Biochemist: The target is an EfeO-type cupredoxin-like domain-containing protein from Candidatus Nomurabacteria, possibly just one domain of it: MSAGTENTSGSPTVADAPSTIKEFTITSKNFSFTPALITVKKGERVKITFENSAGFHDFKIDEYGLATKKTQSPTTEVLEFTADKVGSFEYYCSVGSHRATGMKGTLKVTE

The starting binder is an antibody Fv, numbered sequentially along each chain: VH: EVQLVQSGAEVKKPGASVKVSCKASGYTFTNSLIHWVRQAPGQGLEWMGRIILRSGDTNYAQKFQGRVTMTRDTSISTAYMELSRLRSDDTAVYYCARFYGEYWGQGTLVTVSS VL: QSVLTQPPSVSEAPRQRVTISCSGSSSIDGDFLVHWYQQLPGKAPKLLIYYNRDRGAGVSDRFSGSKSGTSASLAISGLQSEDEADYYCAAEDISGKTFVFGGGTKLTVL

Predicted complex (target, then binder):
């Protein structure tokens, strides 16, 4: 007769595996961003590589509190975040009148 | 091809107003801004102000505040600059320029004389 | 009064290098963006350099811009007779609400 072999101490050791990392490169050139739309799902880890390939620009998403430095090209800066808010959020250049003249794009976060 | 085509030369008397037009083509008009810059004979370039074409928001150089009005008509892709209470030292070529001046209009000579 | 000071004239021999300076007054700190324009007689200005050092479309790499503090420079290498013109710097503040031209520099190629 086997004695009490119930073991409830099975701690998971694989909870840290990255499974939903979405990577984008957003390039500024000629007063526009390329791409001008990126789409992720709620809960995904997002890595944005901002490449300023021409001009003087930054990259900001207010609703996620994300901002790069304002830089003279060429520069590269990485922002990482978790997409924890569903909706459509504007990313934009805050230099001069760039946003007002159309230097912007959309981060779409779906369920 | 981007083009900015301005209205023709004008002769005005002191005290009058002038309205110069700048018609844009070759790009999405409302995704830009227009600067107005003048140049008196034999003189340098002088910034007068700018207008954001989508919103109509303006910023004017202090020297022209109260005398200059910048407007636009998005339905015909045209920006305007109106200068009132003209005097002889307003005689100049008036230019429109897009953004930081990557494209310029051909200039409009305004002569103010009695 | 002009916020940006340029020498009224400069001259240099063909195939040499010339530098045109553009200096801000003490009231301008370091947060401004500099543009450079070439103006041939009777013509509208033509963009050479924007945002301190970026060349306009179709502008030769003989033209270069730099900025340090409240001072900026336009350099022209391999001077040619067709480079004789008036040259203007301009500065806009980082918010895009104010804009000012320098007084202009007449370049002569001797």
């Amino acid at each position: 007769m086997s004695a009490g072999t119930e073991n409830t101490s099975g701690s998971p050791t694989v909870a840290d595996a990255p499974s939903t990392i979405k990577e984008f490169t957003i390039t500024s050139k000629n007063f526009s961003f390329t791409p001008a739309l990126i789409t992720v799902k709620k809960g995904e880890r997002v890595k944005i590589t901002f490449e300023n390939s021409a001009g003087f620009h930054d990259f900001k998403i207010d609703e996620y509190g994300l901002a790069t430095k304002k830089t003279q090209s060429p520069t590269t800066e990485v922002l990482e975040f978790t997409a924890d808010k569903v909706g459509s959020f504007e990313y934009y250049c805050s230099v001069g009148s760039h946003r007002a003249t159309g230097m912007k794009g959309t981060l779409k976060v779906t369920e | 091809e981007v083009q900015l085509v301005q209205s023709g030369a004008e002769v005005k008397k002191p005290g009058a107003s002038v309205k110069v037009s700048c018609k844009a083509s070759g790009y999405t008009f409302t995704n830009s801004l227009i600067h107005w810059v003048r140049q008196a004979p034999g003189q340098g370039l002088e910034w007068m102000g700018r207008i954001i074409l989508r919103s109509g928001d303006t910023n004017y150089a202090q020297k022209f505040q109260g005398r200059v009005t910048m407007t636009r008509d998005t339905s015909i892709s045209t920006a305007y600059m109106e200068l009132s209470r003209l005097r002889s030292d307003d005689t100049a070529v008036y230019y429109c320029a897009r953004f930081y001046g990557e494209y310029w209009g051909q200039g409009t000579l305004v002569t103010v004389s009695s | 009064q002009s916020v940006l000071t340029q020498p009224p004239s400069v001259s240099e021999a063909p195939r040499q290098r010339v530098t045109i300076s553009c200096s801000g007054s003490s009231s301008i700190d370091g947060d401004f963006l500099v543009h450079w324009y070439q103006q041939l007689p009777g013509k509208a200005p033509k963009l050479l350099i924007y945002y301190n050092r970026d060349r306009g479309a179709g502008v030769s790499d003989r033209f270069s811009g730099s900025k340090s503090g409240t001072s900026a420079s336009l350099a022209i290498s391999g001077l040619q007779s067709e480079d004789e013109a008036d040259y203007y710097c301009a500065a806009e503040d980082i918010s895009g609400k104010t804009f000012v031209f320098g007084g202009g520099t007449k370049l002569t190629v001797l």

How does it sit?

Structural biologist: Every structure and effect on binding here is a model's prediction, with no assay behind it. The heavy chain covers a helical patch, with L33 and F99 against target T101 and I52 against target A100. Heavy-chain Y100 and light-chain Y50 meet target F31.

Light-chain Y51 lies among target F31, G55, F56 and H98, hydrogen-bonding to H98 and, through its backbone, to Q72. Light-chain N52, R53 and D54 hydrogen-bond to target Q72, S73 and G55, respectively. Light-chain L33 and I94 touch target F56, and I94 also reaches target K70 and pairs backbones with target G96.

Biochemist: Does heavy-chain G101H strengthen the hold on the target?

Structural biologist: No, predicted binding stays roughly where it was. This CDR-H3 glycine has no stable contact, while histidine reaches target F31. The added contact brings no clear benefit, so the starting design remains the running best.

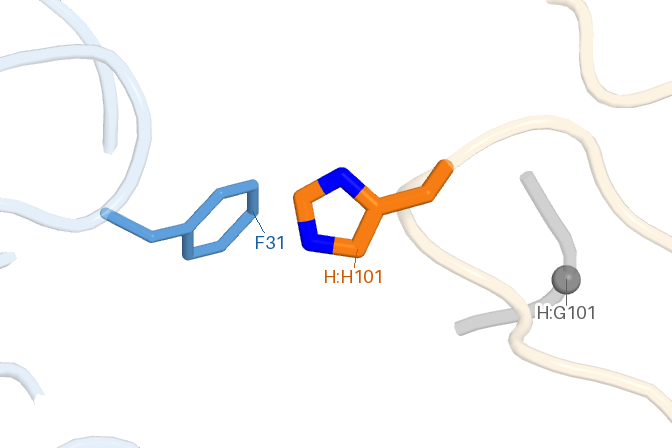
Heavy-chain G101H near target F31, with the old binder laid onto the new pose, the old side chain gray, the new one orange and the target blue. Only one of the repeated predictions is pictured each time, with dashes for its possible hydrogen bonds; the text follows the consensus of the predictions, so the two can differ.

Biochemist: In brief, what is the expected effect of light-chain Y50N?

Structural biologist: It is expected to enhance binding, and it becomes the running best. The framework tyrosine rests on target F31, whereas asparagine has no lasting contact, and neighbouring light-chain Y51 loses target G55. Those losses don't explain the gain, though removing a bulky ring may ease crowding.

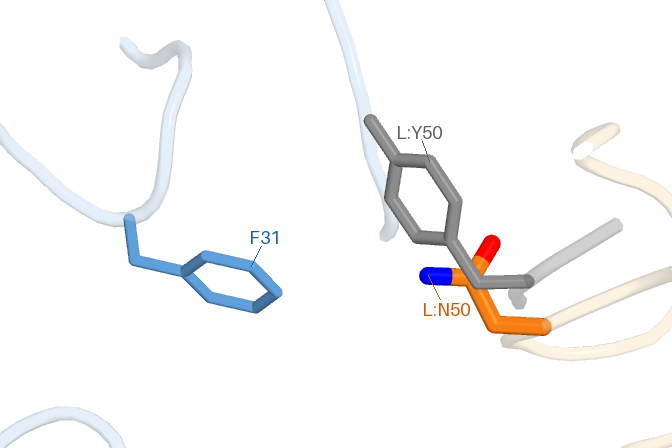
Light-chain Y50N beside target F31.

Biochemist: Up, down or flat: how does heavy-chain I52W affect binding?

Structural biologist: Sharply down, by prediction. Isoleucine in CDR-H2 fits against target A100, but with tryptophan the binder cannot be placed reliably. The indole is probably too large for a spot so close to the helix. Isoleucine stays.

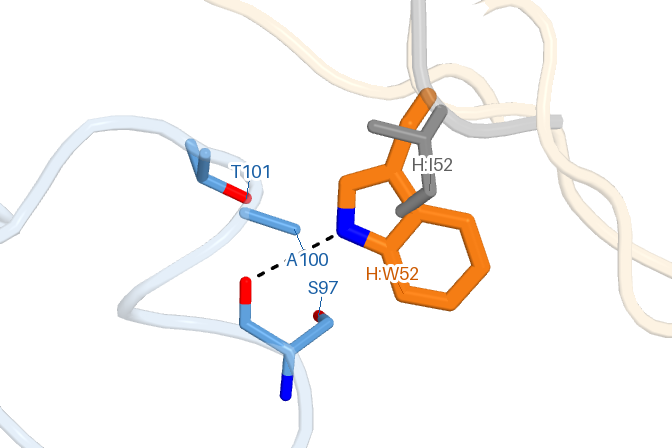
Heavy-chain I52W with target S97, A100 and T101.

Biochemist: What's heavy-chain I52T likely to do to binding?

Structural biologist: Likely diminish it. Threonine still touches target A100, and hydrogen bonds appear from heavy-chain R50 to target S97 and light-chain D54 to target S73. Light-chain Y51 also regains target G55. Even so, the running best stands. Together with tryptophan, this suggests that alanine's methyl group suits a medium-sized, nonpolar partner.

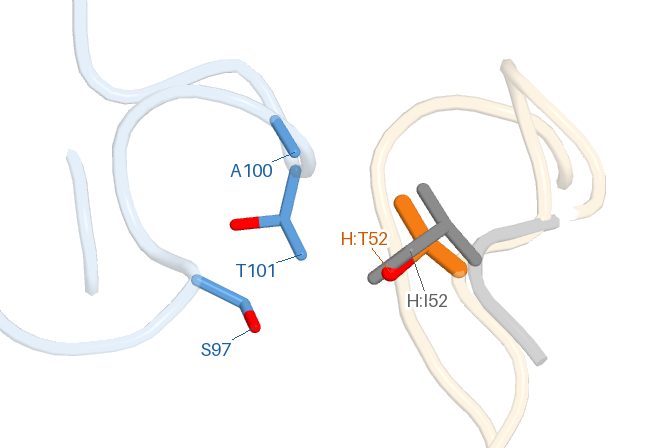
Heavy-chain I52T with target S97, A100 and T101.

Biochemist: Does light-chain Y51L tighten the grip?

Structural biologist: Yes, it is predicted to, and this mutant becomes the running best. Leucine in CDR-L2 gives up tyrosine's hydrogen bond to target H98 but keeps the contacts with F31, F56 and H98 and the backbone bond to Q72. It adds target G55, and heavy-chain Y100 now leans on target H98. A compact hydrophobic side chain seems to fit among these rings better than tyrosine does.

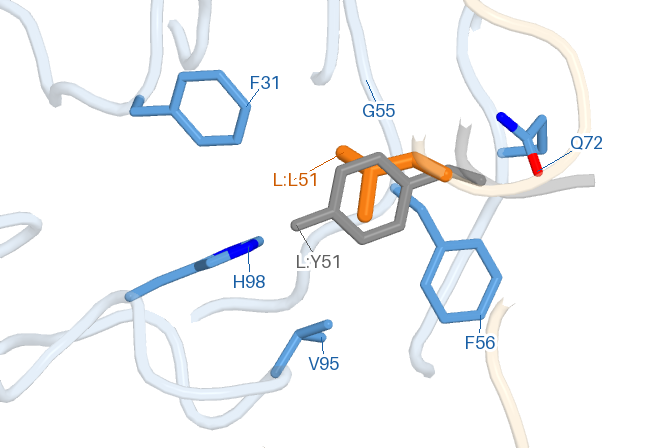
Light-chain Y51L among target F31, G55, F56, Q72, V95 and H98.

Biochemist: What should I expect from light-chain S95H?

Structural biologist: Essentially no effect on predicted binding. The CDR-L3 serine only grazes target G96 and S97, and histidine similarly brushes S94 and G96. Heavy-chain F99 loses target H98, at no evident cost. This looks like a peripheral position, and serine stays.

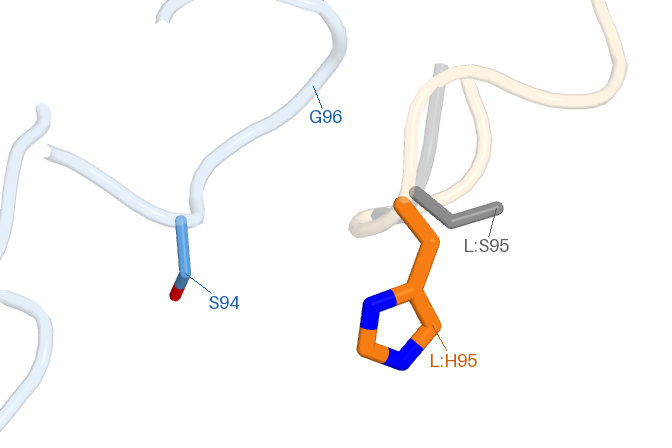
Light-chain S95H near target S94 and G96.

Biochemist: Up, down or flat for heavy-chain F99L + Y100H with light-chain E92G + G96A?

Structural biologist: Far down in the prediction, with no trustworthy pose. In the running best, heavy-chain F99 contacts target F31, H98 and T101, while Y100 contacts F31 and H98 and hydrogen-bonds to H98. Light-chain E92 skims target G96 and S97, and the backbone of light-chain G96 bonds to target S97. Changing both aromatics could undo the fit, as could changing the glycines that shape CDR-L3. No single substitution can be blamed, and none is kept.

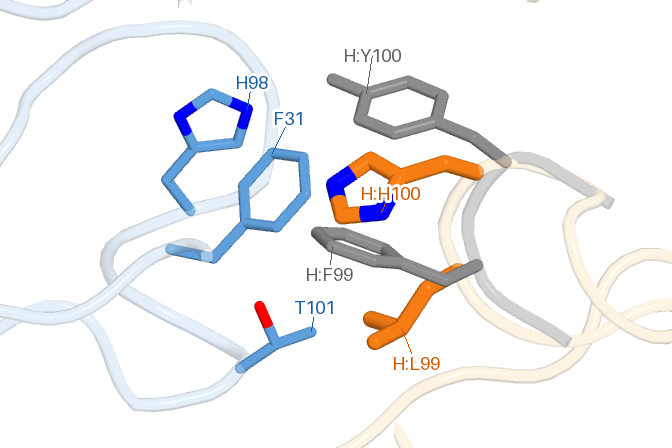
Heavy-chain F99L + Y100H near target F31, H98 and T101, with the mutant laid onto the earlier design's pose.

Biochemist: What's the likely result of heavy-chain L33Y?

Structural biologist: Likely much weaker binding. The CDR-H1 leucine sits against target T101, and tyrosine leaves the model without a dependable arrangement. As at heavy-chain 52, there seems to be little room for a large ring against the helix. Leucine stays.

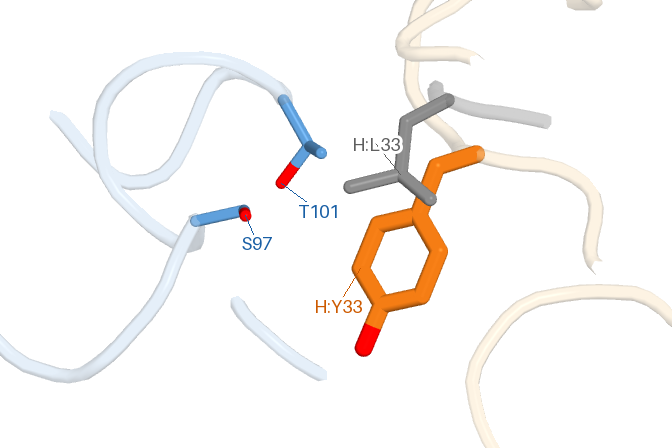
Heavy-chain L33Y with target S97 and T101.

Biochemist: Does heavy-chain Y100P with light-chain D29P + F32N + N50Y strengthen binding?

Structural biologist: No, predicted binding gets weaker. Heavy-chain P100 keeps target F31 but loses tyrosine's contact and hydrogen bond with H98. Light-chain 29 and 32 have no regular target contact before or after, and light-chain Y50 returns to target F31. Heavy-chain F99 loses target T101, and heavy-chain R54 comes near target K104, another positive charge. That repulsion or the reversal of Y50N could contribute, but the effects can't be separated. The running best stands.

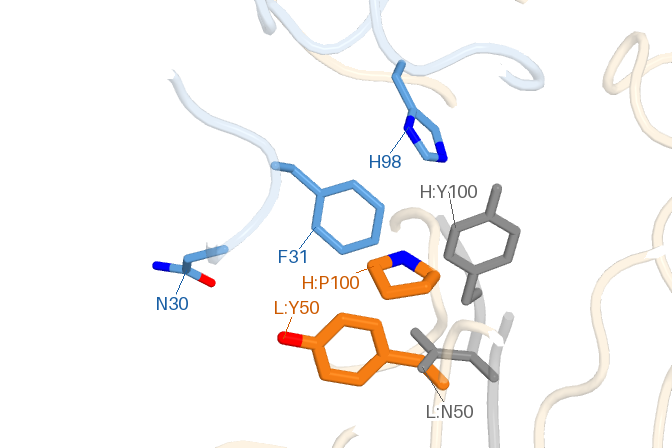
Heavy-chain Y100P and light-chain N50Y with target N30, F31 and H98.

Biochemist: What is the expected effect of light-chain L51G?

Structural biologist: It is expected to diminish binding greatly. Glycine preserves the backbone bond to target Q72 but loses leucine's contacts with F31, G55, F56 and H98. Heavy-chain Y100 also slips off target H98. The backbone bond apparently cannot make up for an empty hydrophobic pocket, so leucine stays.

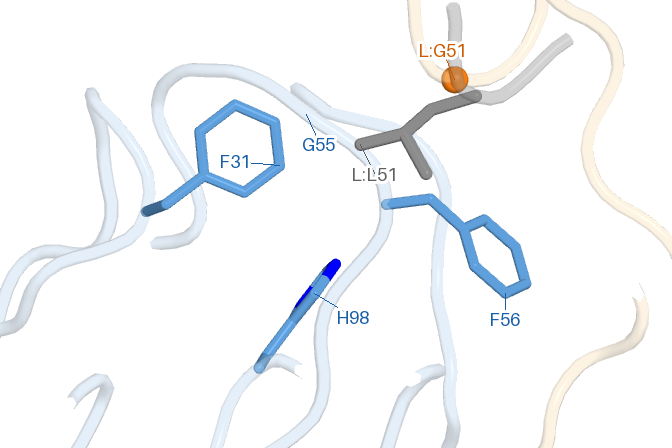
Light-chain L51G with target F31, G55, F56 and H98.

Biochemist: Which way does heavy-chain Y100N go: up, down or flat?

Structural biologist: Down, the model says. Asparagine only brushes target F31 and loses both the contact and the hydrogen bond with H98. Heavy-chain F99 loses those same target residues, although light-chain I94 picks up target F56. A small polar amide probably offers too little nonpolar surface here. The substitution is dropped.

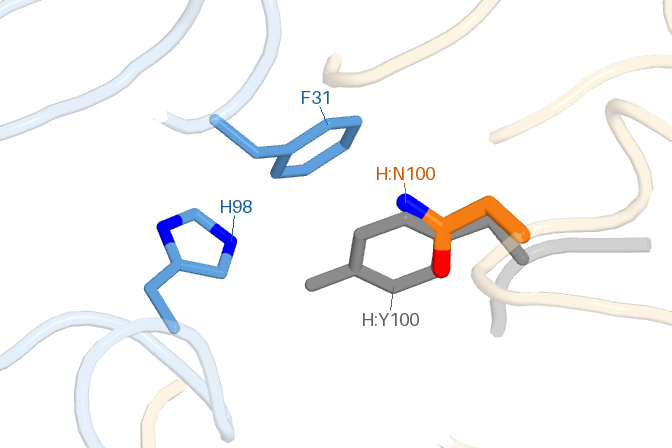
Heavy-chain Y100N with target F31 and H98.

Biochemist: What's heavy-chain L33I with light-chain L51R + N52S + D54E likely to do?

Structural biologist: Likely weaken binding severely, and no convincing pose emerges. The original heavy-chain L33 meets target T101. Light-chain L51 fills the pocket, N52 bonds to target Q72, and D54 touches target G55 and bonds to its backbone. Arginine would put a charge among hydrophobic rings, while serine and glutamate change the reach of hydrogen-bonding groups. Any of the substitutions could contribute, and all are discarded.

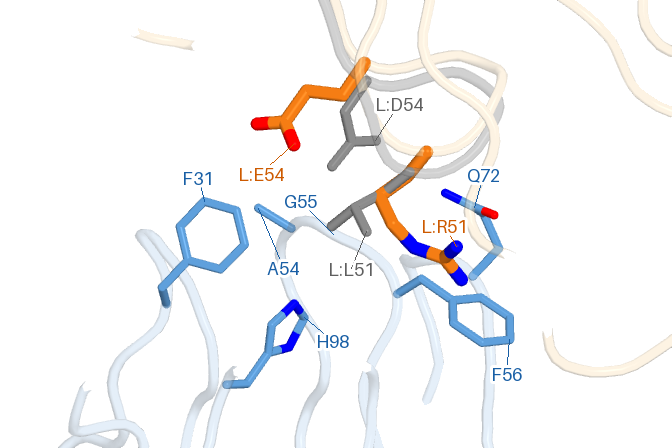
Light-chain L51R + D54E near target F31, A54, G55, F56, Q72 and H98, with the mutant laid onto the earlier design's pose.

Biochemist: Does heavy-chain S32H improve the hold?

Structural biologist: No, computed binding is about the same. Serine and histidine in this CDR-H1 position both just skim target T101, and heavy-chain F99 loses its contact with that threonine. The larger side chain finds little to engage, so serine stays.

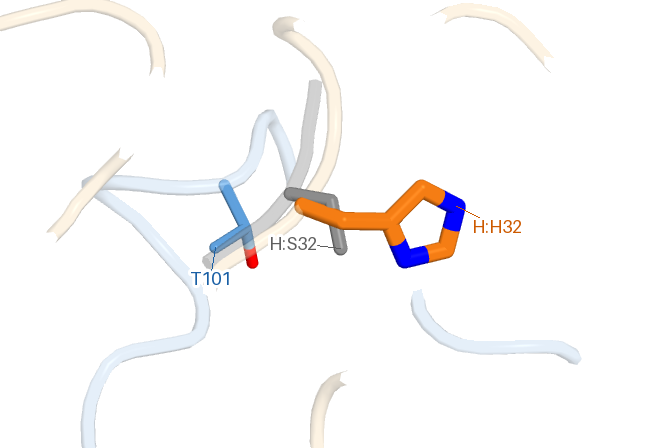
Heavy-chain S32H beside target T101.

Biochemist: What's the short answer for heavy-chain Y100Q?

Structural biologist: It is expected to diminish binding. Glutamine, longer than asparagine, holds on to target F31, but tyrosine's interactions with H98 go. Heavy-chain F99 loses target H98 too, and light-chain L51 loses target F56 as light-chain I94 gains it. Again, a polar amide seems a poor partner for this aromatic patch. The running best is unchanged.

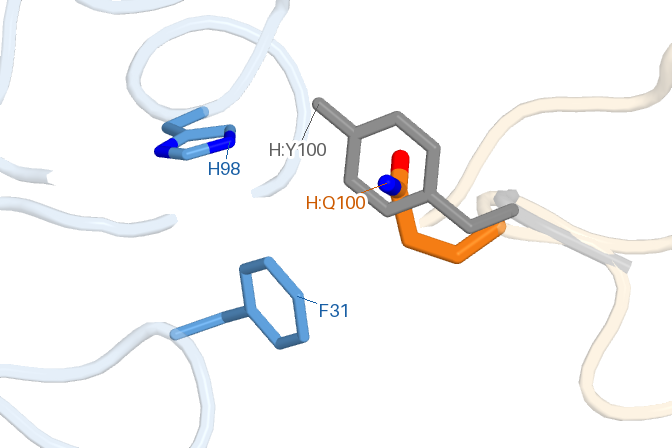
Heavy-chain Y100Q with target F31 and H98.

Biochemist: Is light-chain I94T up, down or flat?

Structural biologist: Predicted down. Threonine retains the CDR-L3 backbone pairing with target G96 but loses isoleucine's contact with K70, and heavy-chain F99 loses target T101. Lysine has a long hydrocarbon stem, which isoleucine presumably covers better than a shorter, polar residue can. Isoleucine stays.

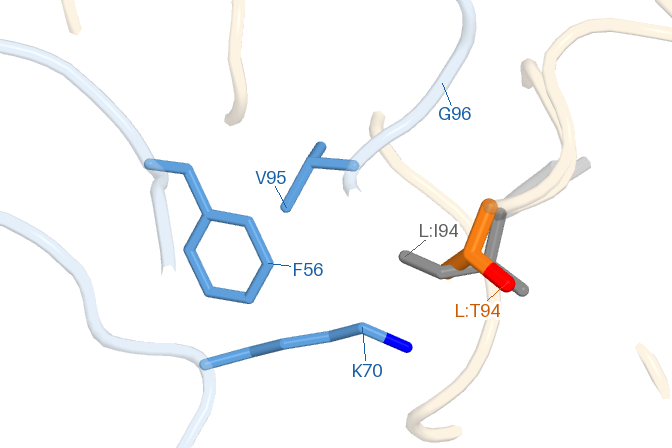
Light-chain I94T with target F56, K70, V95 and G96.

Biochemist: What's light-chain S95D likely to do?

Structural biologist: Likely nothing. Serine grazes target G96 and S97, and aspartate grazes only G96. Light-chain I94 gains target F56, while heavy-chain F99 loses target H98. With histidine and aspartate both tolerated, this position appears fairly indifferent to size and charge. The substitution isn't carried forward.

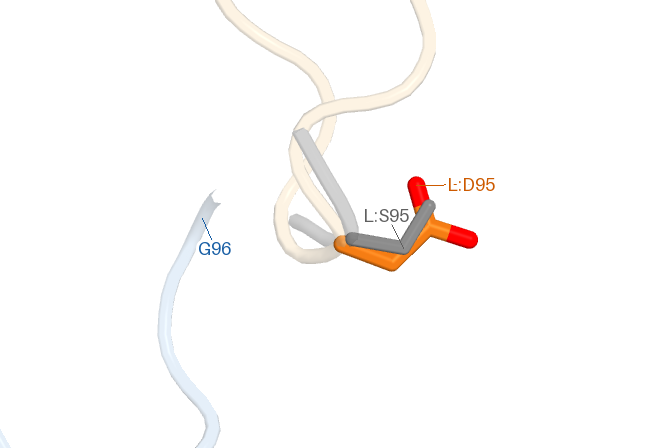
Light-chain S95D beside target G96.

Biochemist: Does heavy-chain L53M + Y100P + G101H with light-chain S95H strengthen binding?

Structural biologist: Yes, it is predicted to, making this the running best. Heavy-chain P100 gives up tyrosine's interactions with target H98, keeps F31 and adds T101, which heavy-chain F99 releases. Heavy-chain H101 reaches target N30, where glycine had no contact. Heavy-chain 53 still has no steady partner, light-chain H95 only brushes target G96, and light-chain I94 gains target F56.

G101H and S95H were each neutral alone, and Y100P appeared in a mutant predicted to bind less well. Proline and histidine may reshape CDR-H3 together, but no single substitution can take the credit.

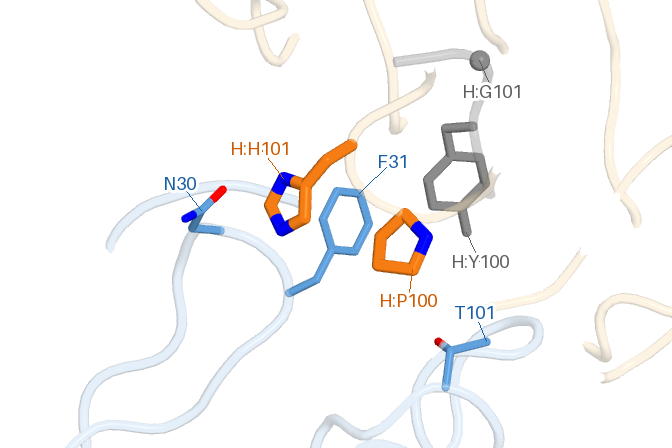
Heavy-chain Y100P + G101H with target N30, F31 and T101, with the old binder laid onto the new pose.

Biochemist: Which design is best overall?

Structural biologist: That last mutant, carrying light-chain Y50N + Y51L + S95H and heavy-chain L53M + Y100P + G101H. It is predicted to bind far better than the start, with a confidently modelled interface. Its sequence is: VH: EVQLVQSGAEVKKPGASVKVSCKASGYTFTNSLIHWVRQAPGQGLEWMGRIIMRSGDTNYAQKFQGRVTMTRDTSISTAYMELSRLRSDDTAVYYCARFPHEYWGQGTLVTVSS VL: QSVLTQPPSVSEAPRQRVTISCSGSSSIDGDFLVHWYQQLPGKAPKLLINLNRDRGAGVSDRFSGSKSGTSASLAISGLQSEDEADYYCAAEDIHGKTFVFGGGTKLTVL

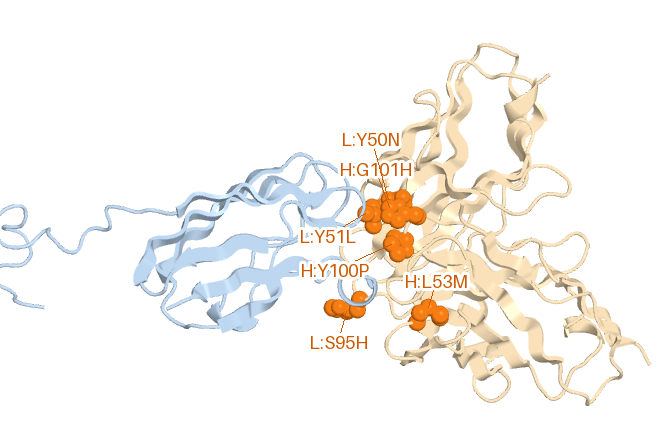
The whole final complex, with the target pale blue, the binder pale orange and the side chains that differ from the start as orange spheres.

Biochemist: So what does this target want from a binder?

Structural biologist: The predictions favor well-fitted nonpolar side chains. Light-chain 51 does best as leucine, in the pocket around target F31, G55, F56 and H98, with asparagine preferred to tyrosine next door at 50. Heavy-chain L33 and I52 suit the helix at target T101 and A100, and light-chain I94 suits target F56 and K70.

Heavy-chain F99 covers target F31 and H98. Beside it, position 100 works as tyrosine, or as proline in the final combination. Light-chain N52, R53 and D54 supply hydrogen bonds to target Q72, S73 and G55, though none was tested alone. Heavy-chain 32 and light-chain 95 look tolerant.

The predictions argue against large aromatics at heavy-chain 33 and 52, glycine at light-chain 51, amides at heavy-chain 100, and threonine in place of heavy-chain I52 or light-chain I94. Here they reward a side chain's fit more consistently than an extra hydrogen bond.